Designing a minibinder against the probable enoyl-CoA hydratase EchA3

The binder covered a largely hydrophobic surface of EchA3, a probable enoyl-CoA hydratase from Actinomycetes, where short helices and loops present leucine, isoleucine, methionine and phenylalanine side chains among polar and charged ones. All structures and effects on binding here were computed, and none was measured.

Target sequence: MSDPVSYTRKDSIAVISMDDGKVNALGPAMQQALNAAIDNADRDDVGALVITGNGRVFSGGFDLKILTSGEVQPAIDMLRGGFELAYRLLSYPKPVVMACTGHAIAMGAFLLSCGDHRVAAHAYNIQANEVAIGMTIPYAALEIMKLRLTRSAYQQATGLAKTFFGETALAAGFIDEIALPEVMVSRAEEAAREFAGLNQHAHAATKLRSRADALTAIRAGIDGIAAEFGL

Starting binder, 83 residues: MFSLTEMIRRFLRDAFRKLLALADDEDDDDDDDSPVSRALSAISIIFETFDEDELLELARRYAGFDEEDARKVVRLIFRYRDR

A model of the two together, with the target as the first chain:
């Protein structure tokens, strides 16, 4: 209960599973646990990562208690840390596979978008719901989705807060594979083992080249979060 | 430009008002795959960090609800939390 992330090494891959017993809110504790698990994967020199949710959610986004606490600096720190985690995953030198084992909402959808290959079941909702609830999407989140979504889906997902699932999520660029719930984690692990066989230097270099402009824009968005939200 | 505090205040007010409207207009024959059901599911997920008393207080504090309306909205959130 005190550690919301489990880490399991399976030969060439690391499986990192989020389960805080609720909605896997991306507050400081979850961020710290995820970063620690990625640090473990670095030390184990694994060939690929698998990141899962808990079967009901992948993640419900940032911790709303922190956002509603009235304490601005902890809220800004949480936002920065979340997008630093996204930046780390988007620039990670090994393949990153997401097993989207439940709904992915707000920051959960942006985290999902950081995977190189993303598996979900048909029924799981993926939504950047900020505009639907009266909040502006941060620049960093917009740059993540701009990188991953088709041009048409980008406007629907961001400005119109459209919910995606199944084939619509696949067509939009939120996921890469639809699988039955009971096998989707094993499918994600199979994909990660396959990708661990890629030339690691070529994978990392290609990923950084292909994402260079996006990573620069995401970094600028992270650096500007305090000004963006009136601090 | 609105500060983060003011954005959160407006978010909570508007979210609870939308939930109350849905609680008053909810169709008894709910379809889990309907657009309304999917929207309620997403909202219930982001509010799950709060217990019942906290949600009642947020509804009263940020949307100005009386006890009856606050309880309607909280019941709706909990109904979709278990899905």
């Amino acid at each position: 209960m005190s550690d919301p992330v489990s880490y399991t090494r399976k030969d060439s891959i690391a499986v990192i599973s989020m389960d805080d017993g609720k909605v896997n809110a991306l507050g400081p504790a979850m961020q710290q646990a995820l970063n620690a698990a990625i640090d473990n994967a670095d030390r184990d020199d694994v060939g690929a990562l698998v990141i899962t949710g808990n079967g009901r959610v992948f993640s419900g986004g940032f911790d709303l208690k922190i956002l509603t606490s009235g304490e601005v600096q902890p809220a800004i720190d949480m936002l920065r840390g979340g997008f630093e985690l996204a930046y780390r995953l988007l620039s990670y030198p090994k393949p990153v596979v997401m097993a989207c084992t439940g709904h992915a909402i707000a920051m959960g959808a942006f985290l999902l978008s950081c995977g190189d290959h993303r598996v979900a079941a048909h029924a799981y909702n993926i939504q950047a719901n900020e505009v639907a609830i009266g909040m502006t999407i941060p620049y960093a989140a917009l740059e993540i989705m701009k990188l991953r979504l088709t041009r048409s889906a980008y406007q629907q997902a961001t400005g119109l807060a459209k919910t995606f699932f199944g084939e619509t999520a696949l067509a939009a660029g939120f996921i890469d594979e639809i699988a039955l719930p009971e096998v989707m984690v094993s499918r994600a692990e199979e994909a990660a083992r396959e990708f661990a066989g890629l030339n690691q230097h070529a994978h990392a270099a290609t990923k950084l080249r292909s994402r260079a402009d996006a990573l620069t824009a995401i970094r600028a968005g992270i650096d500007g979060i305090a000004a963006e939200f009136g601090l | 430009m609105f500060s983060l505090t003011e954005m959160i205040r407006r978010f909570l007010r508007d979210a609870f008002r939308k939930l109350l409207a849905l609680a008053d207009d909810e169709d008894d024959d709910d379809d889990d795959d309907s657009p309304v059901s999917r929207a309620l599911s997403a909202i219930s997920i982001i509010f799950e960090t709060f217990d019942e008393d906290e949600l009642l207080e947020l509804a009263r504090r940020y949307a100005g609800f009386d006890e009856e309306d606050a309880r309607k909205v909280v019941r709706l959130i909990f109904r979709y939390r278990d899905r």

The binder's first helix lay against target L64, L67, T68, I133, M135 and F229. Its second helix and the following loop reached target V23, H103, I105 and N125, while its third helix formed a salt bridge with target K65. Each trial edited the current lead, initially the starting binder.

Trial 1. Predicted affinity after M7I, F11V and F50M stood far below that of the current lead. In the binder's first helix, M7 had rested on target F229 and F11 on target L64, I133 and M135. Binder F50, in the loop, had covered target L64, K65 and T68. The variant could not be placed reliably. All the replacements were hydrophobic, so size and shape may have mattered.

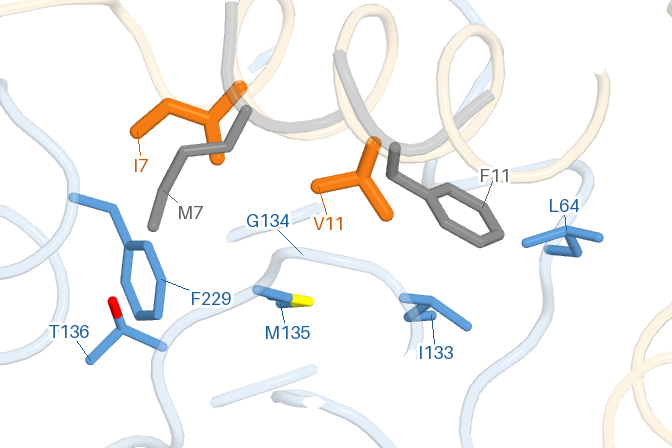
Binder edits F11V and M7I near target L64, I133, M135 and F229, with old side chains gray, new ones orange and target residues blue. Here and below, any dashes link polar atoms that lie close in one sampled model; the description keeps to bonds found in a majority of the models.

Trial 2. Relative to the current lead, L4R with E48I was predicted to bind far worse. Binder L4, early in the first helix, had met target F229 through packing and a backbone hydrogen bond. Binder E48, in the loop, had touched target V23 and paired with target R56. No dependable pose emerged. Arginine plausibly brought charge into a greasy site, and isoleucine cannot form a salt bridge.

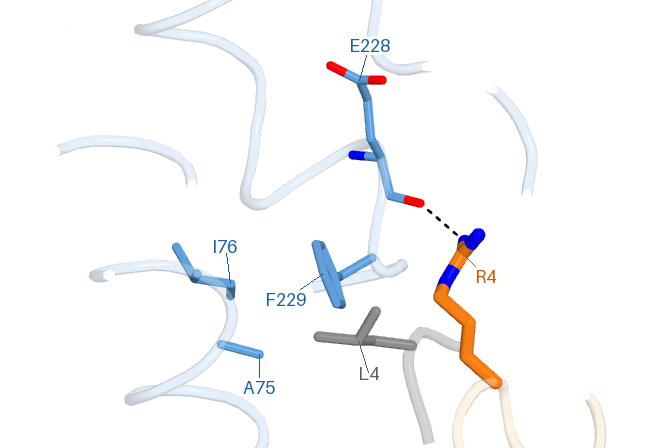
Binder edit L4R near target A75, I76 and F229.

Trial 3. In the model, L4F with F50S seemed to disfavor complex formation. The binder gained an aromatic ring at the position facing target F229 and lost the one covering target L64, K65 and T68. Serine offers little surface for such packing, but the placement was uncertain and neither edit could be judged alone.

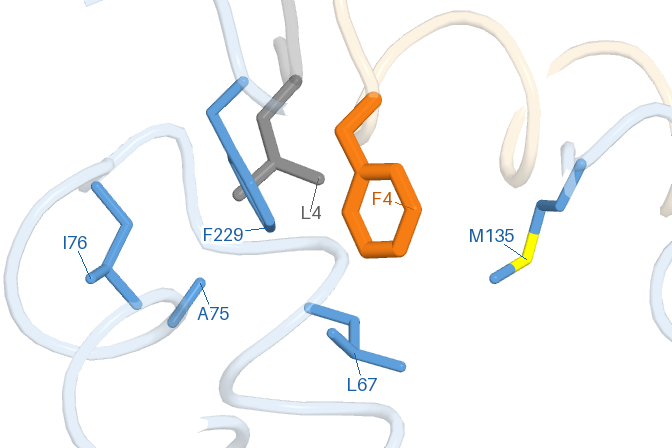
Binder edit L4F near target L67, A75, I76 and F229.

Trial 4. When F47N and E48Y were introduced, the computed verdict for binding was impairment. Binder F47, ending the second helix, had leaned on target L64, an unpromising partner for polar asparagine. Tyrosine removed the charge that had paired with target R56. Either change could have contributed, and no trustworthy structure settled the matter.

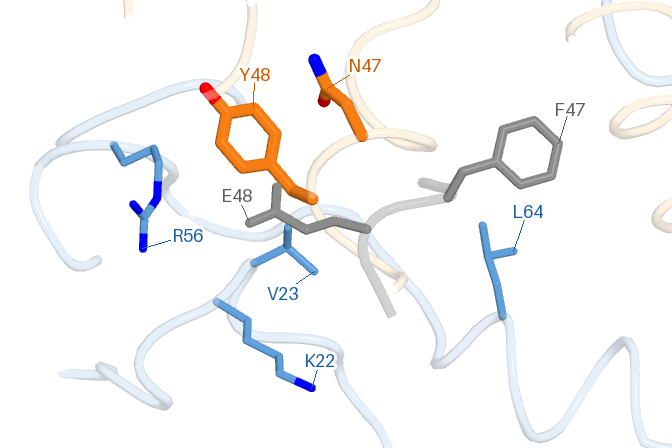
Binder edits E48Y and F47N near target K22, V23, R56 and L64.

Trial 5. Modelled affinity after I8Q and F11V fell far below that of the current lead. Binder I8 had nestled against target L67, T68 and M135, a helical turn from F11. The new contacts were unresolved, but a polar amide and a short valine probably weakened the first helix's hydrophobic face.

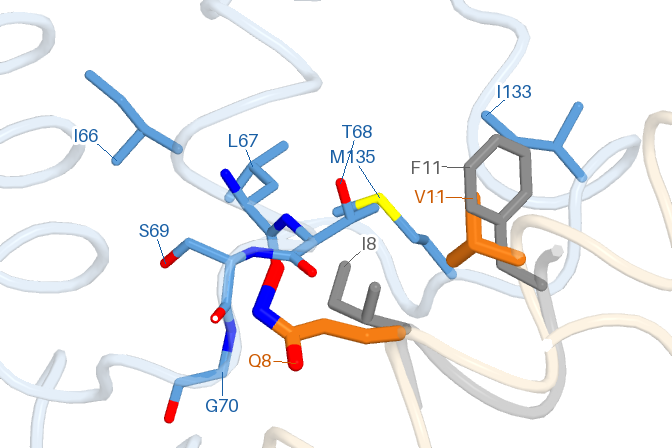
Binder edits I8Q and F11V near target L67, T68, I133 and M135.

Trial 6. Compared with the current lead, I45Y, F50Y and E54W together were expected to bind far worse. Binder I45, in the second helix, had fitted among target V23, V57, H103 and I105, where tyrosine may have been too bulky. F50Y added a hydroxyl to the loop's ring, and E54W removed the third helix's charge partner for target K65. The resulting pose was too uncertain to interpret.

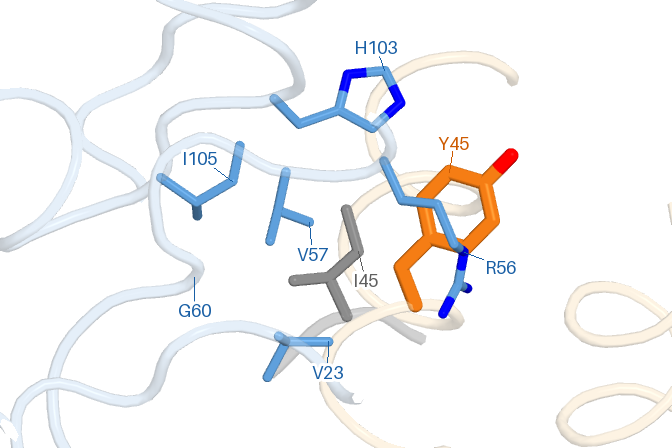
Binder edit I45Y near target V23, V57, H103 and I105.

Trial 7. M1R, F11E and Y62F were predicted to disfavor complex formation strongly. Binder M1, at the chain's start, had only grazed target E228, as had third-helix Y62 with target T68. No reliable pose was found. F11E was the likeliest culprit, since burying a carboxylate among target L64, I133 and M135 should be costly.

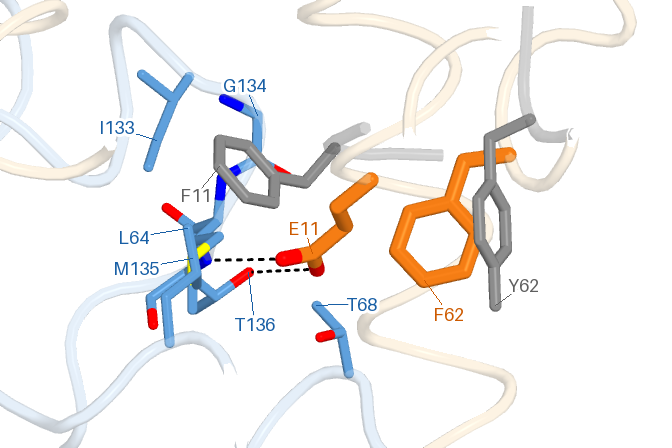
Binder edits F11E and Y62F near target L64, T68, I133 and M135.

Trial 8. With S3T and S44A, the computed verdict for binding was essentially no change. Binder residue 3, just before the first helix, brushed target F229 as either serine or threonine, and second-helix residue 44 made no lasting contact in either form. Binder F11 lost its contact with target M135, and binder K18 its hydrogen bond to the target A132 backbone, without evident cost. The current lead was retained.

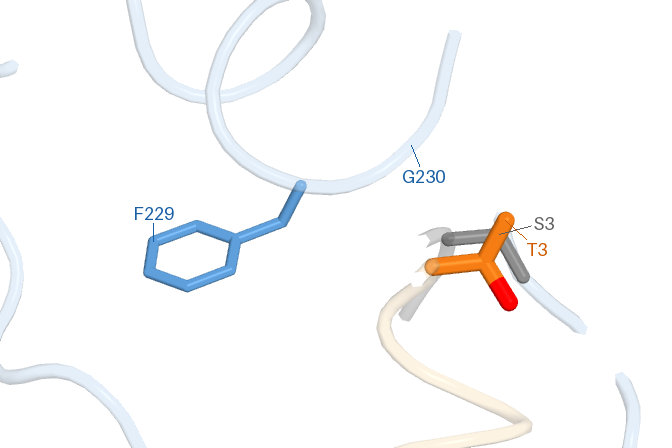
Binder edit S3T near target F229 and G230.

Trial 9. Expected affinity after A42L and F50D stood far below that of the current lead. Binder A42, in the second helix, had lightly touched target I105 and Q127, perhaps leaving too little room for leucine. Aspartate might have attracted target K65, but could hardly replace a ring against target L64. These remained inferences, as the variant had no convincing placement.

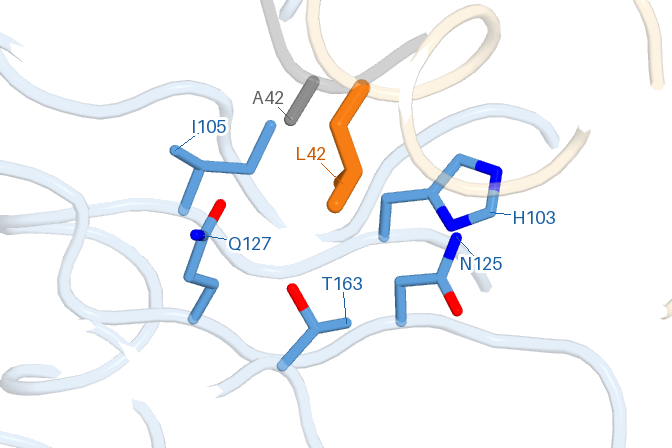
Binder edit A42L near target H103, I105 and Q127.

Trial 10. Relative to the current lead, F50Q with E54Q probably bound worse, by the model's estimate. Both binder residues had engaged target K65, one by packing and the other by charge. Glutamine supplies neither a ring nor a charge, which may explain the loss, although its own contacts could not be established.

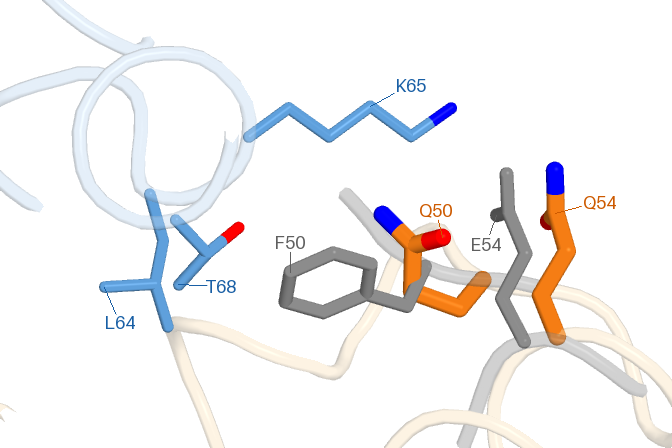
Binder edits F50Q and E54Q, laid onto the earlier design's pose, near target L64, K65 and T68.

Trial 11. In the model, L4F, S41T and I46Q together seemed to favor complex formation. Binder F4 reached beyond target F229 to V72 and A75. In the second helix, T41 met target H103, where serine had made no steady contact. Binder I46 had only skimmed its surroundings, whereas Q46 lay against target I105 and hydrogen-bonded to target N129. Binder A42 gained packing with target I105 as I45 lost it, and the K18 hydrogen bond disappeared. No single edit could take the credit, though L4F's presence here pointed suspicion at F50S in trial 3. All three edits entered the current lead.

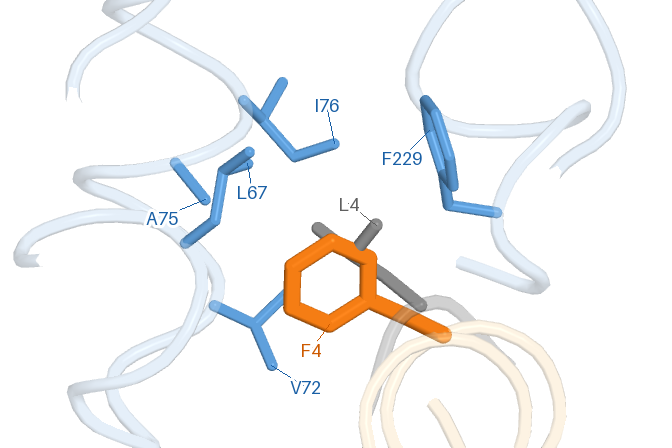
Binder edit L4F near target V72, A75, I76 and F229.

Trial 12. When R38S, Q46Y and F47I were introduced, the predicted verdict for binding was severe impairment. Binder R38 had hydrogen-bonded to target N125 and stretched across target F165, a reach that serine lacks. The other second-helix edits removed the amide bonded to target N129 and the ring against target L64. Without a credible pose, these losses could not be weighed separately.

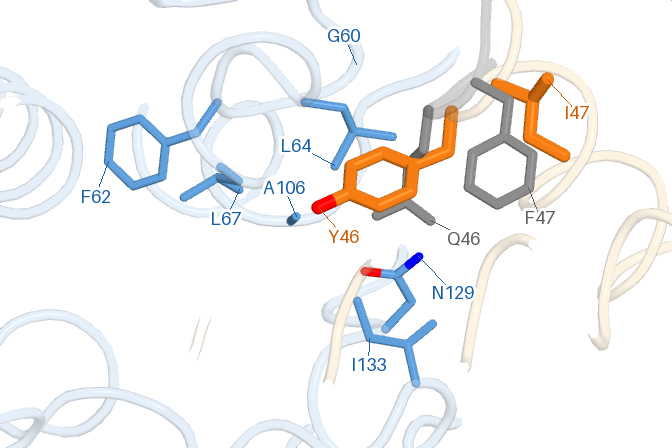
Binder edits Q46Y and F47I near target G60, L64, N129 and I133.

Trial 13. Computed affinity after F4I and F50E stood far below that of the current lead. Binder I4 touched target F229 and bonded to its backbone, but no longer reached target V72 or A75. Binder E50 kept target K65 while losing L64 and T68. Neighboring T49 also lost its packing with target L64 and its hydrogen bonds to target D63 and K65, suggesting that the ring at position 50 had helped seat the loop.

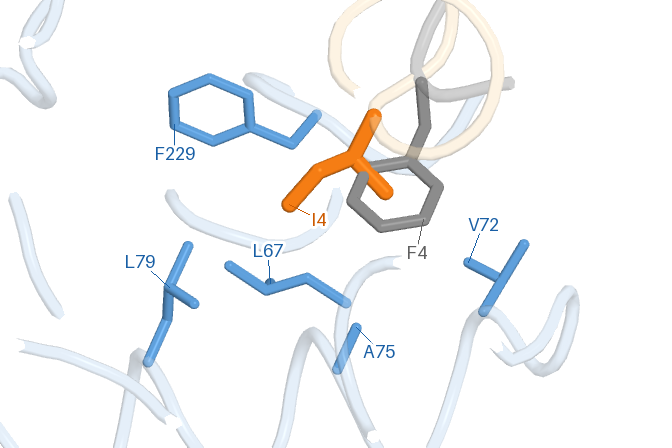
Binder edit F4I near target V72, A75 and F229.

Trial 14. Relative to the current lead, F11M with T49G was predicted to bind far better. Binder M11 kept phenylalanine's partners, target L64, I133 and M135. Flexible, hydrophobic methionine may fill a site for which valine was too short and glutamate too polar. Binder G49 gave up threonine's packing and its bond to target D63, but kept the backbone hydrogen bond to target K65. Elsewhere, binder D14 met target G134, A15 met target I133, and R38 bonded to the target A123 backbone. Binder I45 lost target V57, and E48 lost its salt bridge. The interface seemed to have resettled, though the contacts did not explain the size of the gain or which edit drove it. Both edits were carried forward.

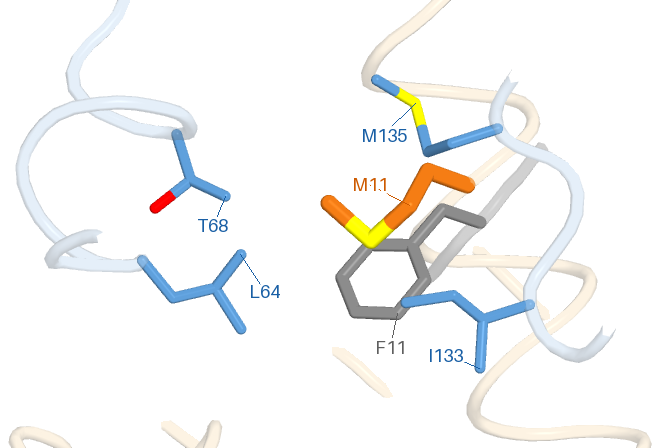
Binder edit F11M near target L64, I133 and M135.

Trial 15. S3T with E48D seemed to leave modelled complex formation about the same. Binder T3 again just brushed target F229, and D48 touched target K22 and V23 as glutamate had. With the salt bridge to target R56 already gone, the shorter acid apparently sufficed. Neither edit was kept.

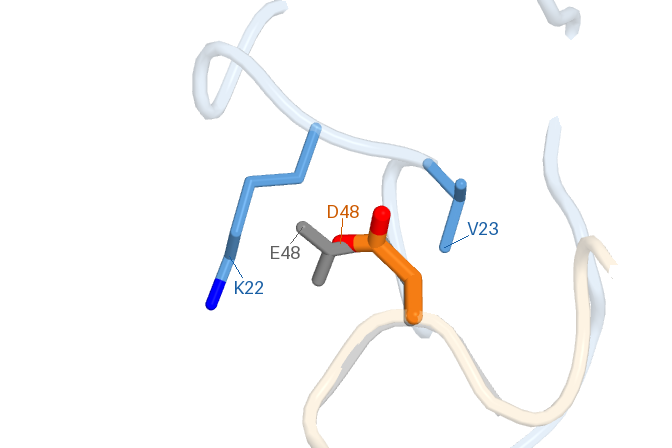
Binder edit E48D near target K22 and V23.

Trial 16. With L12T, R38S and I43H, the computed verdict for binding was severe impairment. Shortening first-helix L12 left only slight contact with target T68. Binder S38 merely grazed target N125, losing arginine's hydrogen bonds and its packing with target F165. Second-helix I43 had rested on target I133, but histidine only skimmed target N129. Binder T41 also left target H103, so both helices appeared to lose their grip.

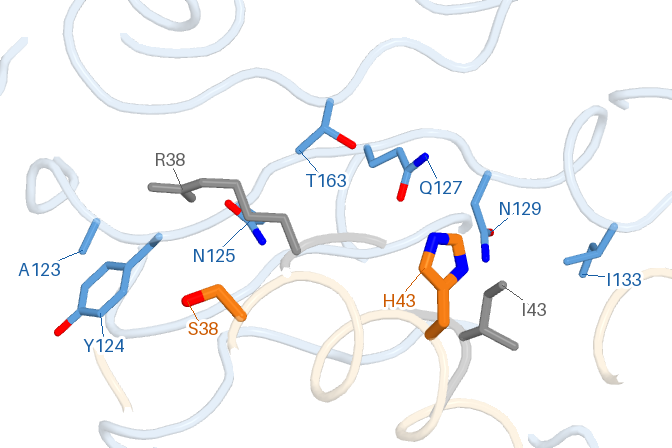
Binder edits R38S and I43H near target A123, N125, N129 and I133.

The best design came from trial 14 and carried L4F, F11M, S41T, I46Q and T49G. It had a confidently modelled interface and was predicted to bind far better than the starting binder.

Final binder: MFSFTEMIRRMLRDAFRKLLALADDEDDDDDDDSPVSRALTAISIQFEGFDEDELLELARRYAGFDEEDARKVVRLIFRYRDR

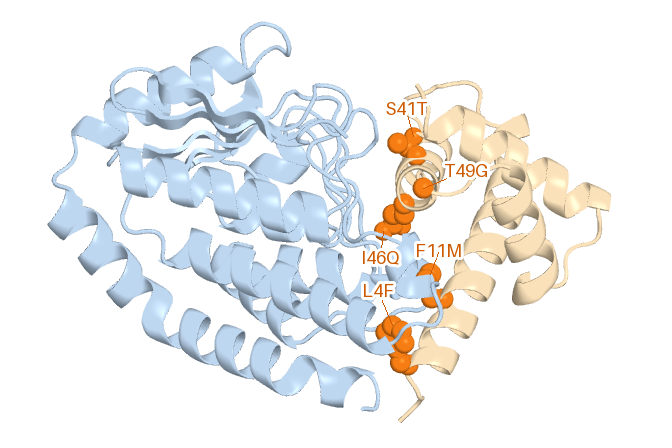
The final complex, with the target pale blue, the binder pale orange and side chains that differ from the start as orange spheres.

The predictions favored a hydrophobic face on the binder's first helix: an aromatic F4 against target V72, A75, I76 and F229, I8 and L12 along target T68, and M11 among target L64, I133 and M135. On the second helix, they favored a long hydrogen-bonding R38 by target N125 and an amide, Q46, by target N129. Compact T41, A42 and I45 suited the surface around target H103 and I105, while hydrophobic I43 and F47 covered target I133 and L64. Around target K65, the favored binder arrangement was glycine at 49, phenylalanine at 50 and glutamate at 54. Binder positions 3, 44 and 48 tolerated conservative changes.

Because edits always came in groups, these preferences remain inferences. The predictions argued most consistently against replacing binder F50, shortening R38 to serine, or putting valine or a charge into the hydrophobic site at position 11.